# Designing a minibinder against a Senna tora PR-10 protein

A phenylalanine on the first strand of this target sat where two parts of a 91-residue minibinder met it, one a strand and the other a helix. The target was the pathogenesis-related protein class 10 from Senna tora. All structures and outcomes described here were computed predictions, and none was checked by experiment.

Target sequence: MGVLTFEKEYTSSVPRDKLFNFLTKDYYQLLPKVAKPIHSVEHVGGSLHKINHVSDGERDSMLQKVEAIDEKNYRYKWSIEKGSDFPKNVEKKSFDTTLYEGPNGGSVAKITASYFYKGDIPPTQQEIQSGEDKGNALFKDIESYLTQTN

Starting binder sequence: MISTKVTVTGPGNPKRAAFQIMQYLLLQMSAIANYLLQHANDDDDDDDDDGKKLSKEERRKLLRLAEELQEQYEENYRLFLKMLEEEERQQ

Predicted starting complex, target first:
């Protein structure tokens, strides 16, 4: 099993506490309200949620797992355990996020995104592009929602 | 979101991994350059035009990131060439 890892950084106008609280406490309850393509979320047991969404005009779902929450250090780990739009050799995506205080009362998110793949060739940029675009759009939706609310 | 580092680990083809990392880094550096070009008009004494808000500090931070990505690219290129040379000696 190989791992392709991206370390990423994003600066947000949302205060760190507000963003962290949403991601760790409100995310699965509010996701259908916040994110345009997501129409429902089912808690399927333990730390697992099934996300029902529209992808390319078709109904689809993914399975997400919360791996760890470290409130003291503003660290949040989660994964996508199943997704029909994974590249053919990718079995899992995981995300390890740490939030820092950012400029002007905002925040900085440092994210390690990992693709777990079978075989000896990592997925190409073309193969991961759709999922990366959807993740970026989701983060923008979250940011927009949180800047509209107190 | 901007990638600050790309790595590959595990049992695989290390030469192919280095090549893939080079491709990701080139795409990221191109994205930074394009973003800087699109916001080139922000350096006048007006700091507020049509939602283009690239401060002097933000610009410097992006330039530093581009330099860091270039260093990662050069490291992976050197590794790639080293592995090609080792394959030739084993012929």

At the start, the binder's first strand paired with the target's through backbone hydrogen bonds to V3, T5, E7 and E9. The binder's first helix lay against the target's F6 and the stretch from I121 to I128. Each trial was compared with the working design, the best sequence up to that point.

## The paired strand and the first helix

Trial 1 swapped T to M at position 4 and Y to V at position 24, and computed binding went down. The binder's T4 had hydrogen-bonded to the target's E7, while its Y24 had rested against L4, F6, T124, Q125 and I128 and bonded to the backbone of P123 and Q125. The variant had no reliable placement on the target. Valine lacks tyrosine's reach and hydroxyl, a plausible cause, though either swap could have been responsible.

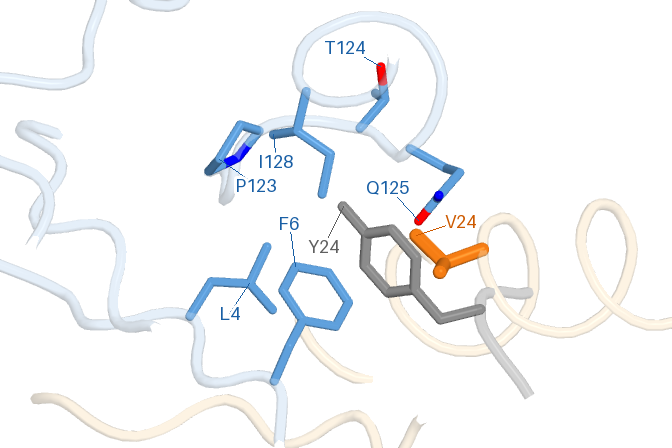
Y to V at position 24 near the target's L4, F6 and P123 to Q125, with the old side chain gray, the new one orange and target residues blue. Throughout, dashed lines are the polar contacts of just the one model drawn; the text follows the consensus of the predictions, so the two can differ.

In trial 2, T to E at position 9 was computed to be unfavorable. The binder's T9 had paired with the backbone of the target's V3, whereas the glutamate variant could not be positioned with confidence. Glutamate can make the same backbone bonds, so the contacts left the cause unclear.

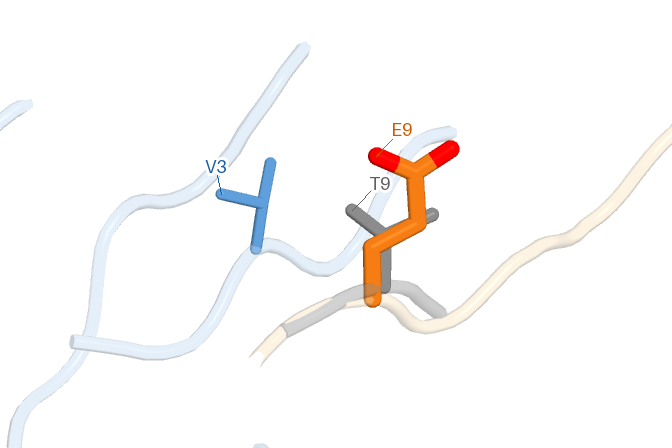
T to E at position 9, with the target's V3.

Trial 3 combined K to S at position 5 with V to I at position 6, and computed binding stayed about level. The binder's S5 kept the backbone pairing with the target's E7 and hydrogen-bonded to it where lysine had leaned on it. Isoleucine met the target's F6 as valine had. Nearby, the binder's M1 lost the target's I111, and its I2 lost the bond to E9. Neither swap was kept.

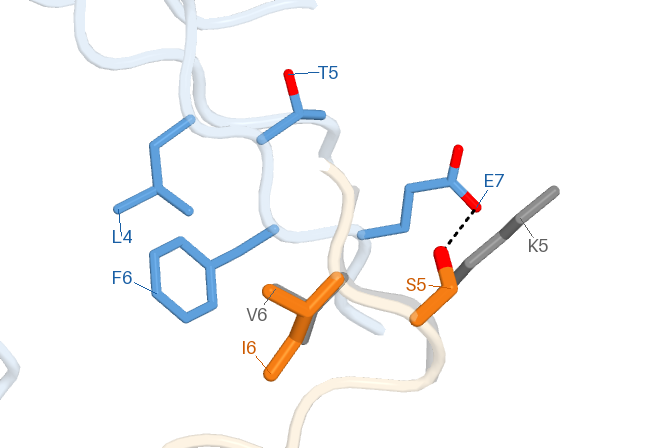
K to S at position 5 and V to I at position 6, alongside the target's L4, T5, F6 and E7.

With L to Y at position 27 in trial 4, computed binding went up sharply. On the binder's first helix, leucine had reached only the target's Q125. Tyrosine kept that contact, extended to Q129 and formed a hydrogen bond with it. Glutamines offer both a surface to lie against and polar tips, which probably suited a ring bearing a hydroxyl. Y27 entered the working design.

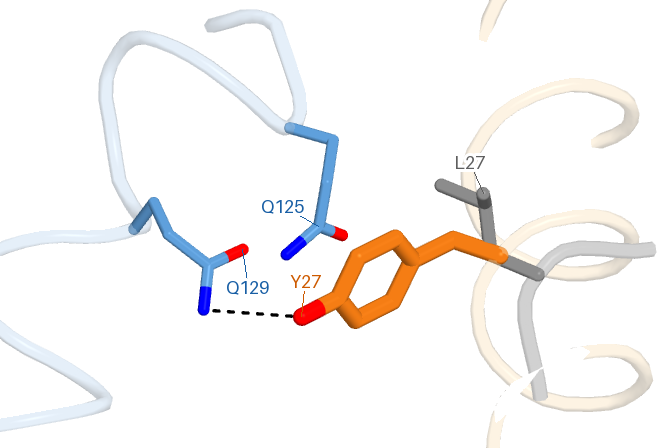
L to Y at position 27, beside the target's Q125 and Q129.

## The loop after the strand

Trial 5, N to Y at position 13, was computed to be strongly unfavorable. In the working design, the binder's N13 had made a backbone hydrogen bond with the target's D120. Tyrosine held no lasting contact with the target. Asparagine accommodates tight turns well, and a bulky ring may have disturbed the shape of this loop.

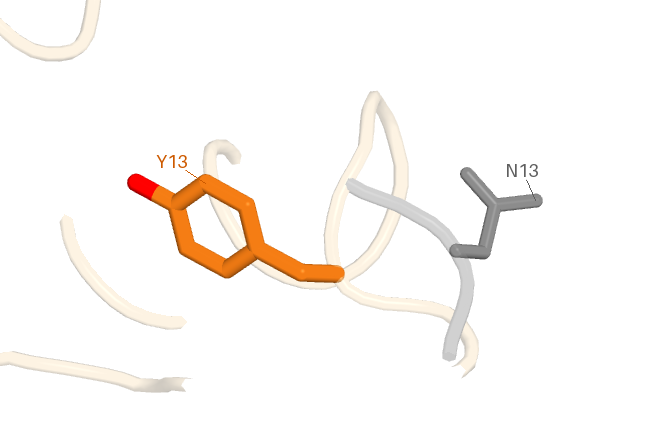
N to Y at position 13, with the old binder overlaid on the new pose and no target residue near enough to draw.

Computed binding rose in trial 6, which swapped P to A at position 11. Proline in this binder loop had grazed the target's M1 and G119, and alanine just as lightly brushed Y117 and D120. Such faint contacts did not explain the gain, although removing proline's ring may have let the loop settle more easily. A11 was carried forward.

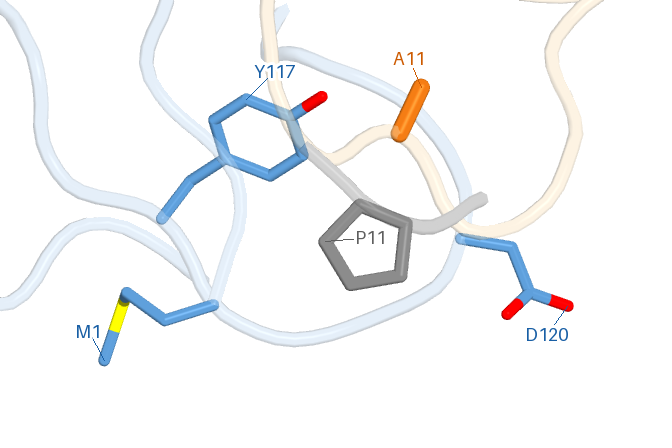
P to A at position 11, with the target's M1, Y117 and D120.

## Along the strand and across to the helix

The swap in trial 7, I to H at position 2, was computed to be unfavorable. Both binder residues made the same backbone hydrogen bond with the target's E9, so the contacts offered no explanation. Isoleucine stayed.

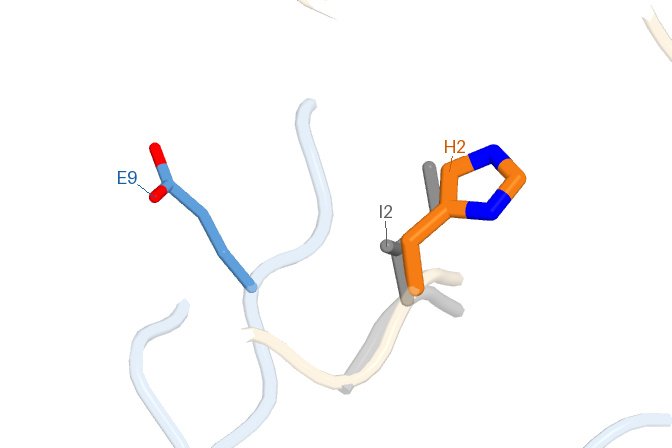
I to H at position 2, next to the target's E9.

Trial 8 paired T to A at position 4 with V to L at position 8 and was computed to be roughly neutral. The binder's T4 had bonded to the target's E7, and its V8 had nestled against L4. Neither replacement kept a consistent contact, and the binder sat differently on the target. The tie therefore said little about how these residues would suit the original arrangement, and both swaps were dropped.

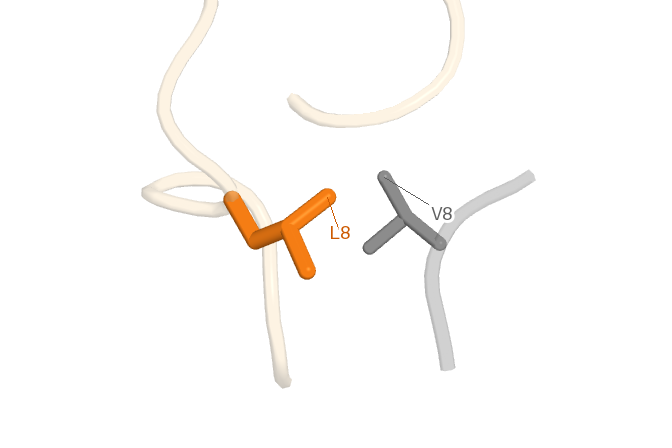
V to L at position 8, with the old binder overlaid on the new pose and no target residue near enough to draw.

Q to T at position 20, in trial 9, left computed binding essentially unchanged. The binder's glutamine had touched the target's P122 and T124, while the shorter threonine reached only P122. The binder's Y24 gave up packing against P123 but gained I128 and hydrogen bonds to the backbone of T124 and Q125, and its N13 lost the bond to D120. These shifts may have cancelled out. Q20 remained.

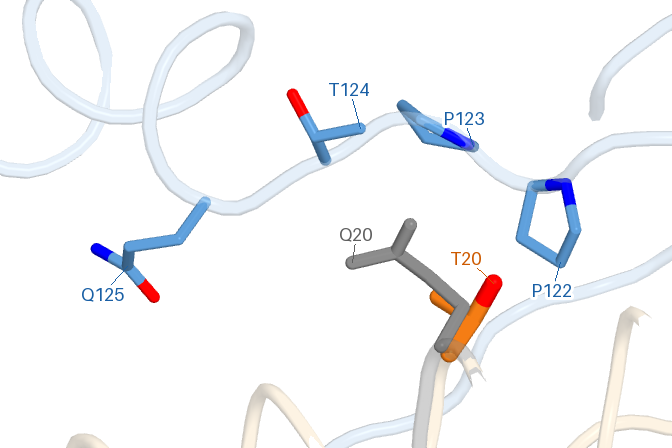
Q to T at position 20, facing the target's P122 to Q125.

In trial 10, A to E at position 11 together with Y to Q at position 24 sent computed binding down steeply. The binder's A11 had skimmed the target's Y117 and D120, and its Y24 had spanned L4, F6 and P123 to Q125. No dependable bound arrangement emerged for the variant. Glutamate might have been repelled by D120, and glutamine could not supply an aromatic face. As in trial 1, the effect of losing Y24 could not be separated from that of the accompanying swap.

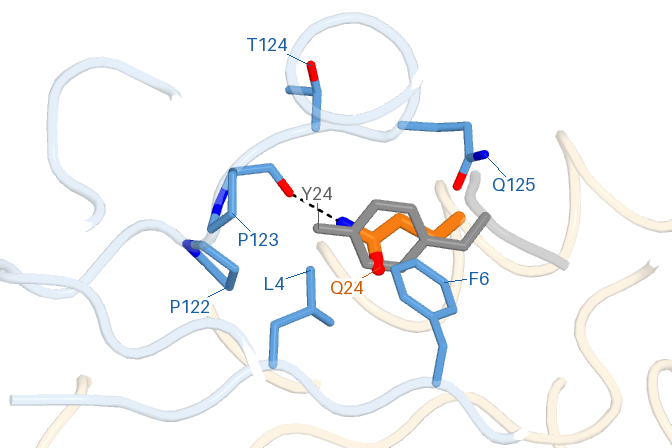
Y to Q at position 24, among the target's L4, F6 and P122 to Q125.

## The binder's amino terminus

Trial 11 swapped S to Q at position 3, which was computed to be highly unfavorable. The binder's serine had made only glancing contact with the target's F6, E7 and K8, and glutamine brushed K8 alone. Farther away, the binder lost N13's bond to D120, Y24's packing against P123 and Y27's bond to Q129. The longer side chain may have shifted the whole binder.

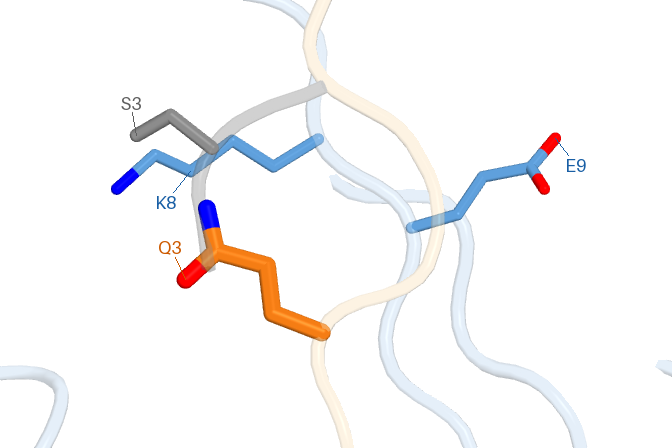
S to Q at position 3 near the target's K8 and E9, with the old binder overlaid on the new pose.

After M to K at position 1 in trial 12, computed binding fell a long way. The binder's methionine had lain against the target's K8, Y10 and I111. Lysine retained K8 and Y10, touched N136 and formed a salt bridge with E132, but it lost I111 and brought its positive charge close to that of K8. The salt bridge apparently could not repay the repulsion and the lost hydrophobic contact. M1 stayed.

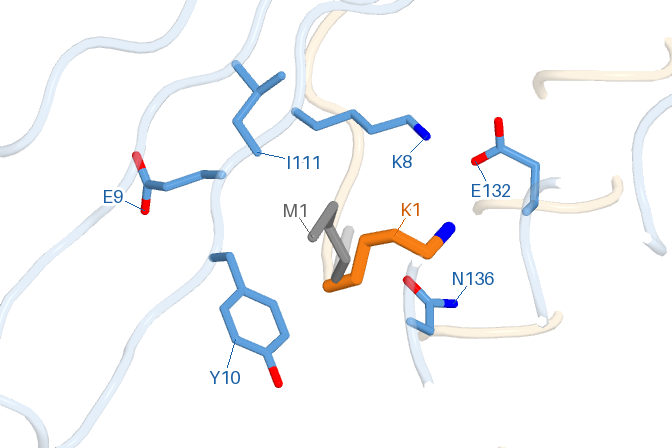
M to K at position 1, surrounded by the target's K8, E9, Y10, I111, E132 and N136.

## The strand and the second helix

Trial 13 swapped V to I at position 8 and K to R at position 61, and the pair was computed to be favorable. The binder's V8 had met only the target's L4, whereas isoleucine also reached Y117 and P122, plausibly filling a hydrophobic space while keeping a branched shape suited to strands. On the second helix, K61 had made no persistent contact, and arginine just grazed the target's E9. Elsewhere, the binder's Y27 gained packing against Q129, while N13 lost its bond to D120 and Q20 lost T124. Both swaps joined the working design, with neither one's share isolated.

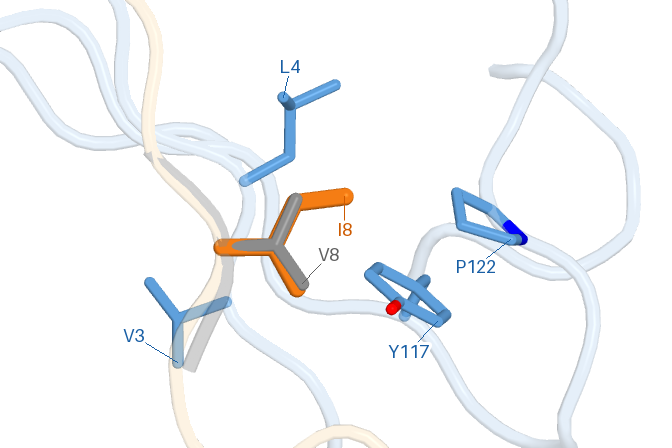
V to I at position 8, with the target's V3, L4, Y117 and P122.

Computed binding dropped markedly in trial 14, with R to H at position 61. Histidine lost arginine's faint contact with the target's E9, the binder's Y24 lost packing against P123, and its Q20 regained T124. These small changes hardly accounted for so large a fall. Lysine and arginine are both long and positive, so the shorter, mostly neutral histidine may have weakened an attraction to E9 or unsettled the binder's own fold.

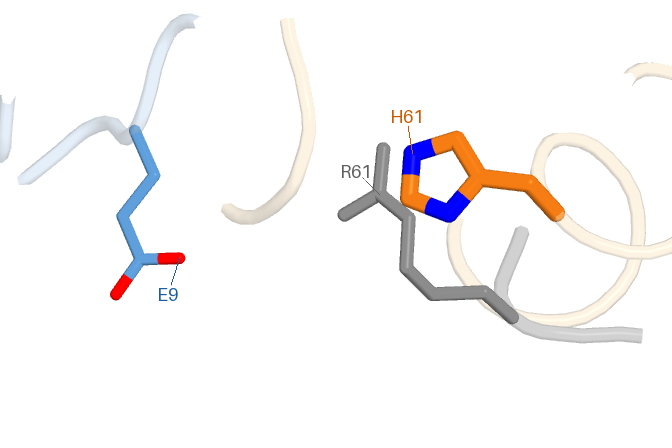
R to H at position 61, with the target's E9.

## The loop and the ends of the strand

N to F at position 13, the swap in trial 15, was computed to be very unfavorable. The binder's N13 had rested against the target's D120, and with phenylalanine the complex had no trustworthy pose. Together with trial 5, this suggested that the loop tolerated large aromatic rings poorly here, with or without a hydroxyl.

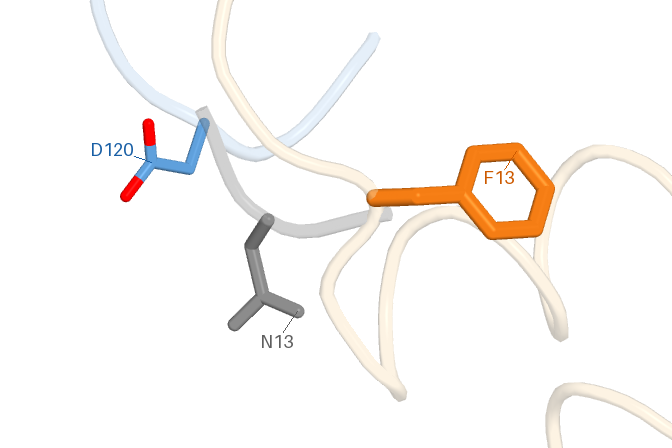
N to F at position 13, beside the target's D120.

Trial 16 repeated I to H at position 2 on the newer working design, and computed binding hardly moved. The binder's isoleucine had bonded to the backbone of the target's E9, while histidine only skimmed E7, K8 and E9. The contacts did not explain why this swap cost less than in trial 7. It was not adopted.

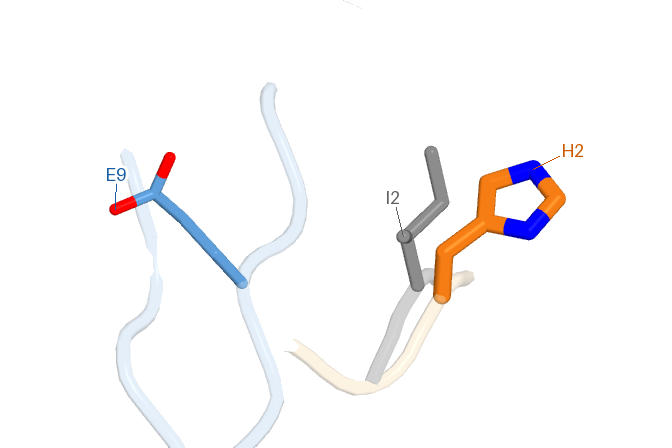
I to H at position 2 in trial 16, with the target's E9.

In trial 17, T to E at position 9 and G to K at position 12 together made no real difference to computed binding. The binder's E9 preserved threonine's backbone pairing with the target's V3. Glycine had brushed the target's D120, and lysine lightly touched G119 and D120. The contrast with trial 2 could have come from the added lysine or from the swaps adopted in between. Neither change was kept.

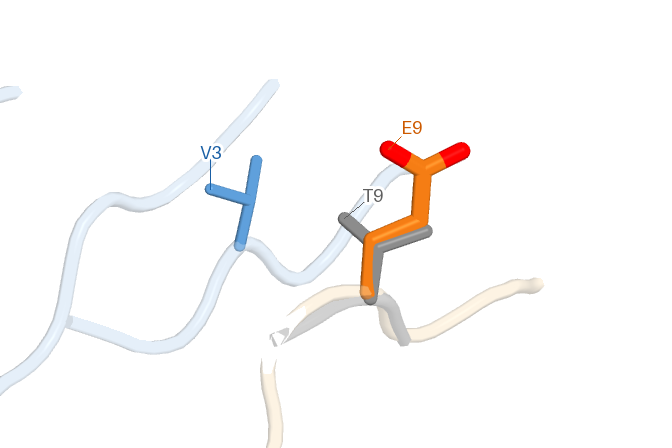
T to E at position 9 in trial 17, with the target's V3.

## The whole interface

The best design was the one from trial 13. It carried V to I at position 8, P to A at position 11, L to Y at position 27 and K to R at position 61. Its computed binding was far above that of the starting binder, and its interface was predicted with confidence.

Final binder sequence: MISTKVTITGAGNPKRAAFQIMQYLLYQMSAIANYLLQHANDDDDDDDDDGKKLSKEERRRLLRLAEELQEQYEENYRLFLKMLEEEERQQ

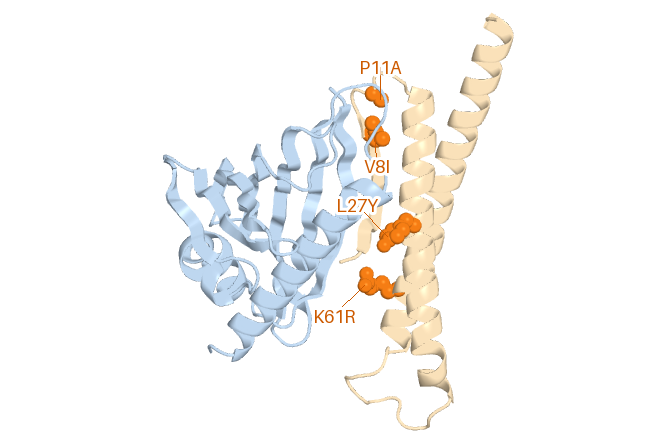
The final complex, with the target pale blue, the binder pale orange and the side chains that differ from the start shown as orange spheres.

## What the target wants from a binder

The predictions favored a binder strand paired through its backbone with the target's V3, T5, E7 and E9, with hydrophobic side chains alongside. These were methionine at binder position 1 against the target's Y10, I111 and F139, valine or isoleucine at 6 against F6, and isoleucine at 8 against L4, Y117 and P122.

On the binder's first helix, they favored tyrosine at 27, reaching the target's Q125 and Q129. Tyrosine at 24 bridged the target's strand and the segment from P123 to Q125, though it was never swapped alone. Around the edges, the preferred binder residues were a small serine at 3, alanine at 11, asparagine at 13 and a long, positive side chain at 61.

The single swaps most strongly disfavored by the predictions were lysine at binder position 1 beside the target's K8, glutamine at 3, an aromatic ring at 13 and histidine at 61.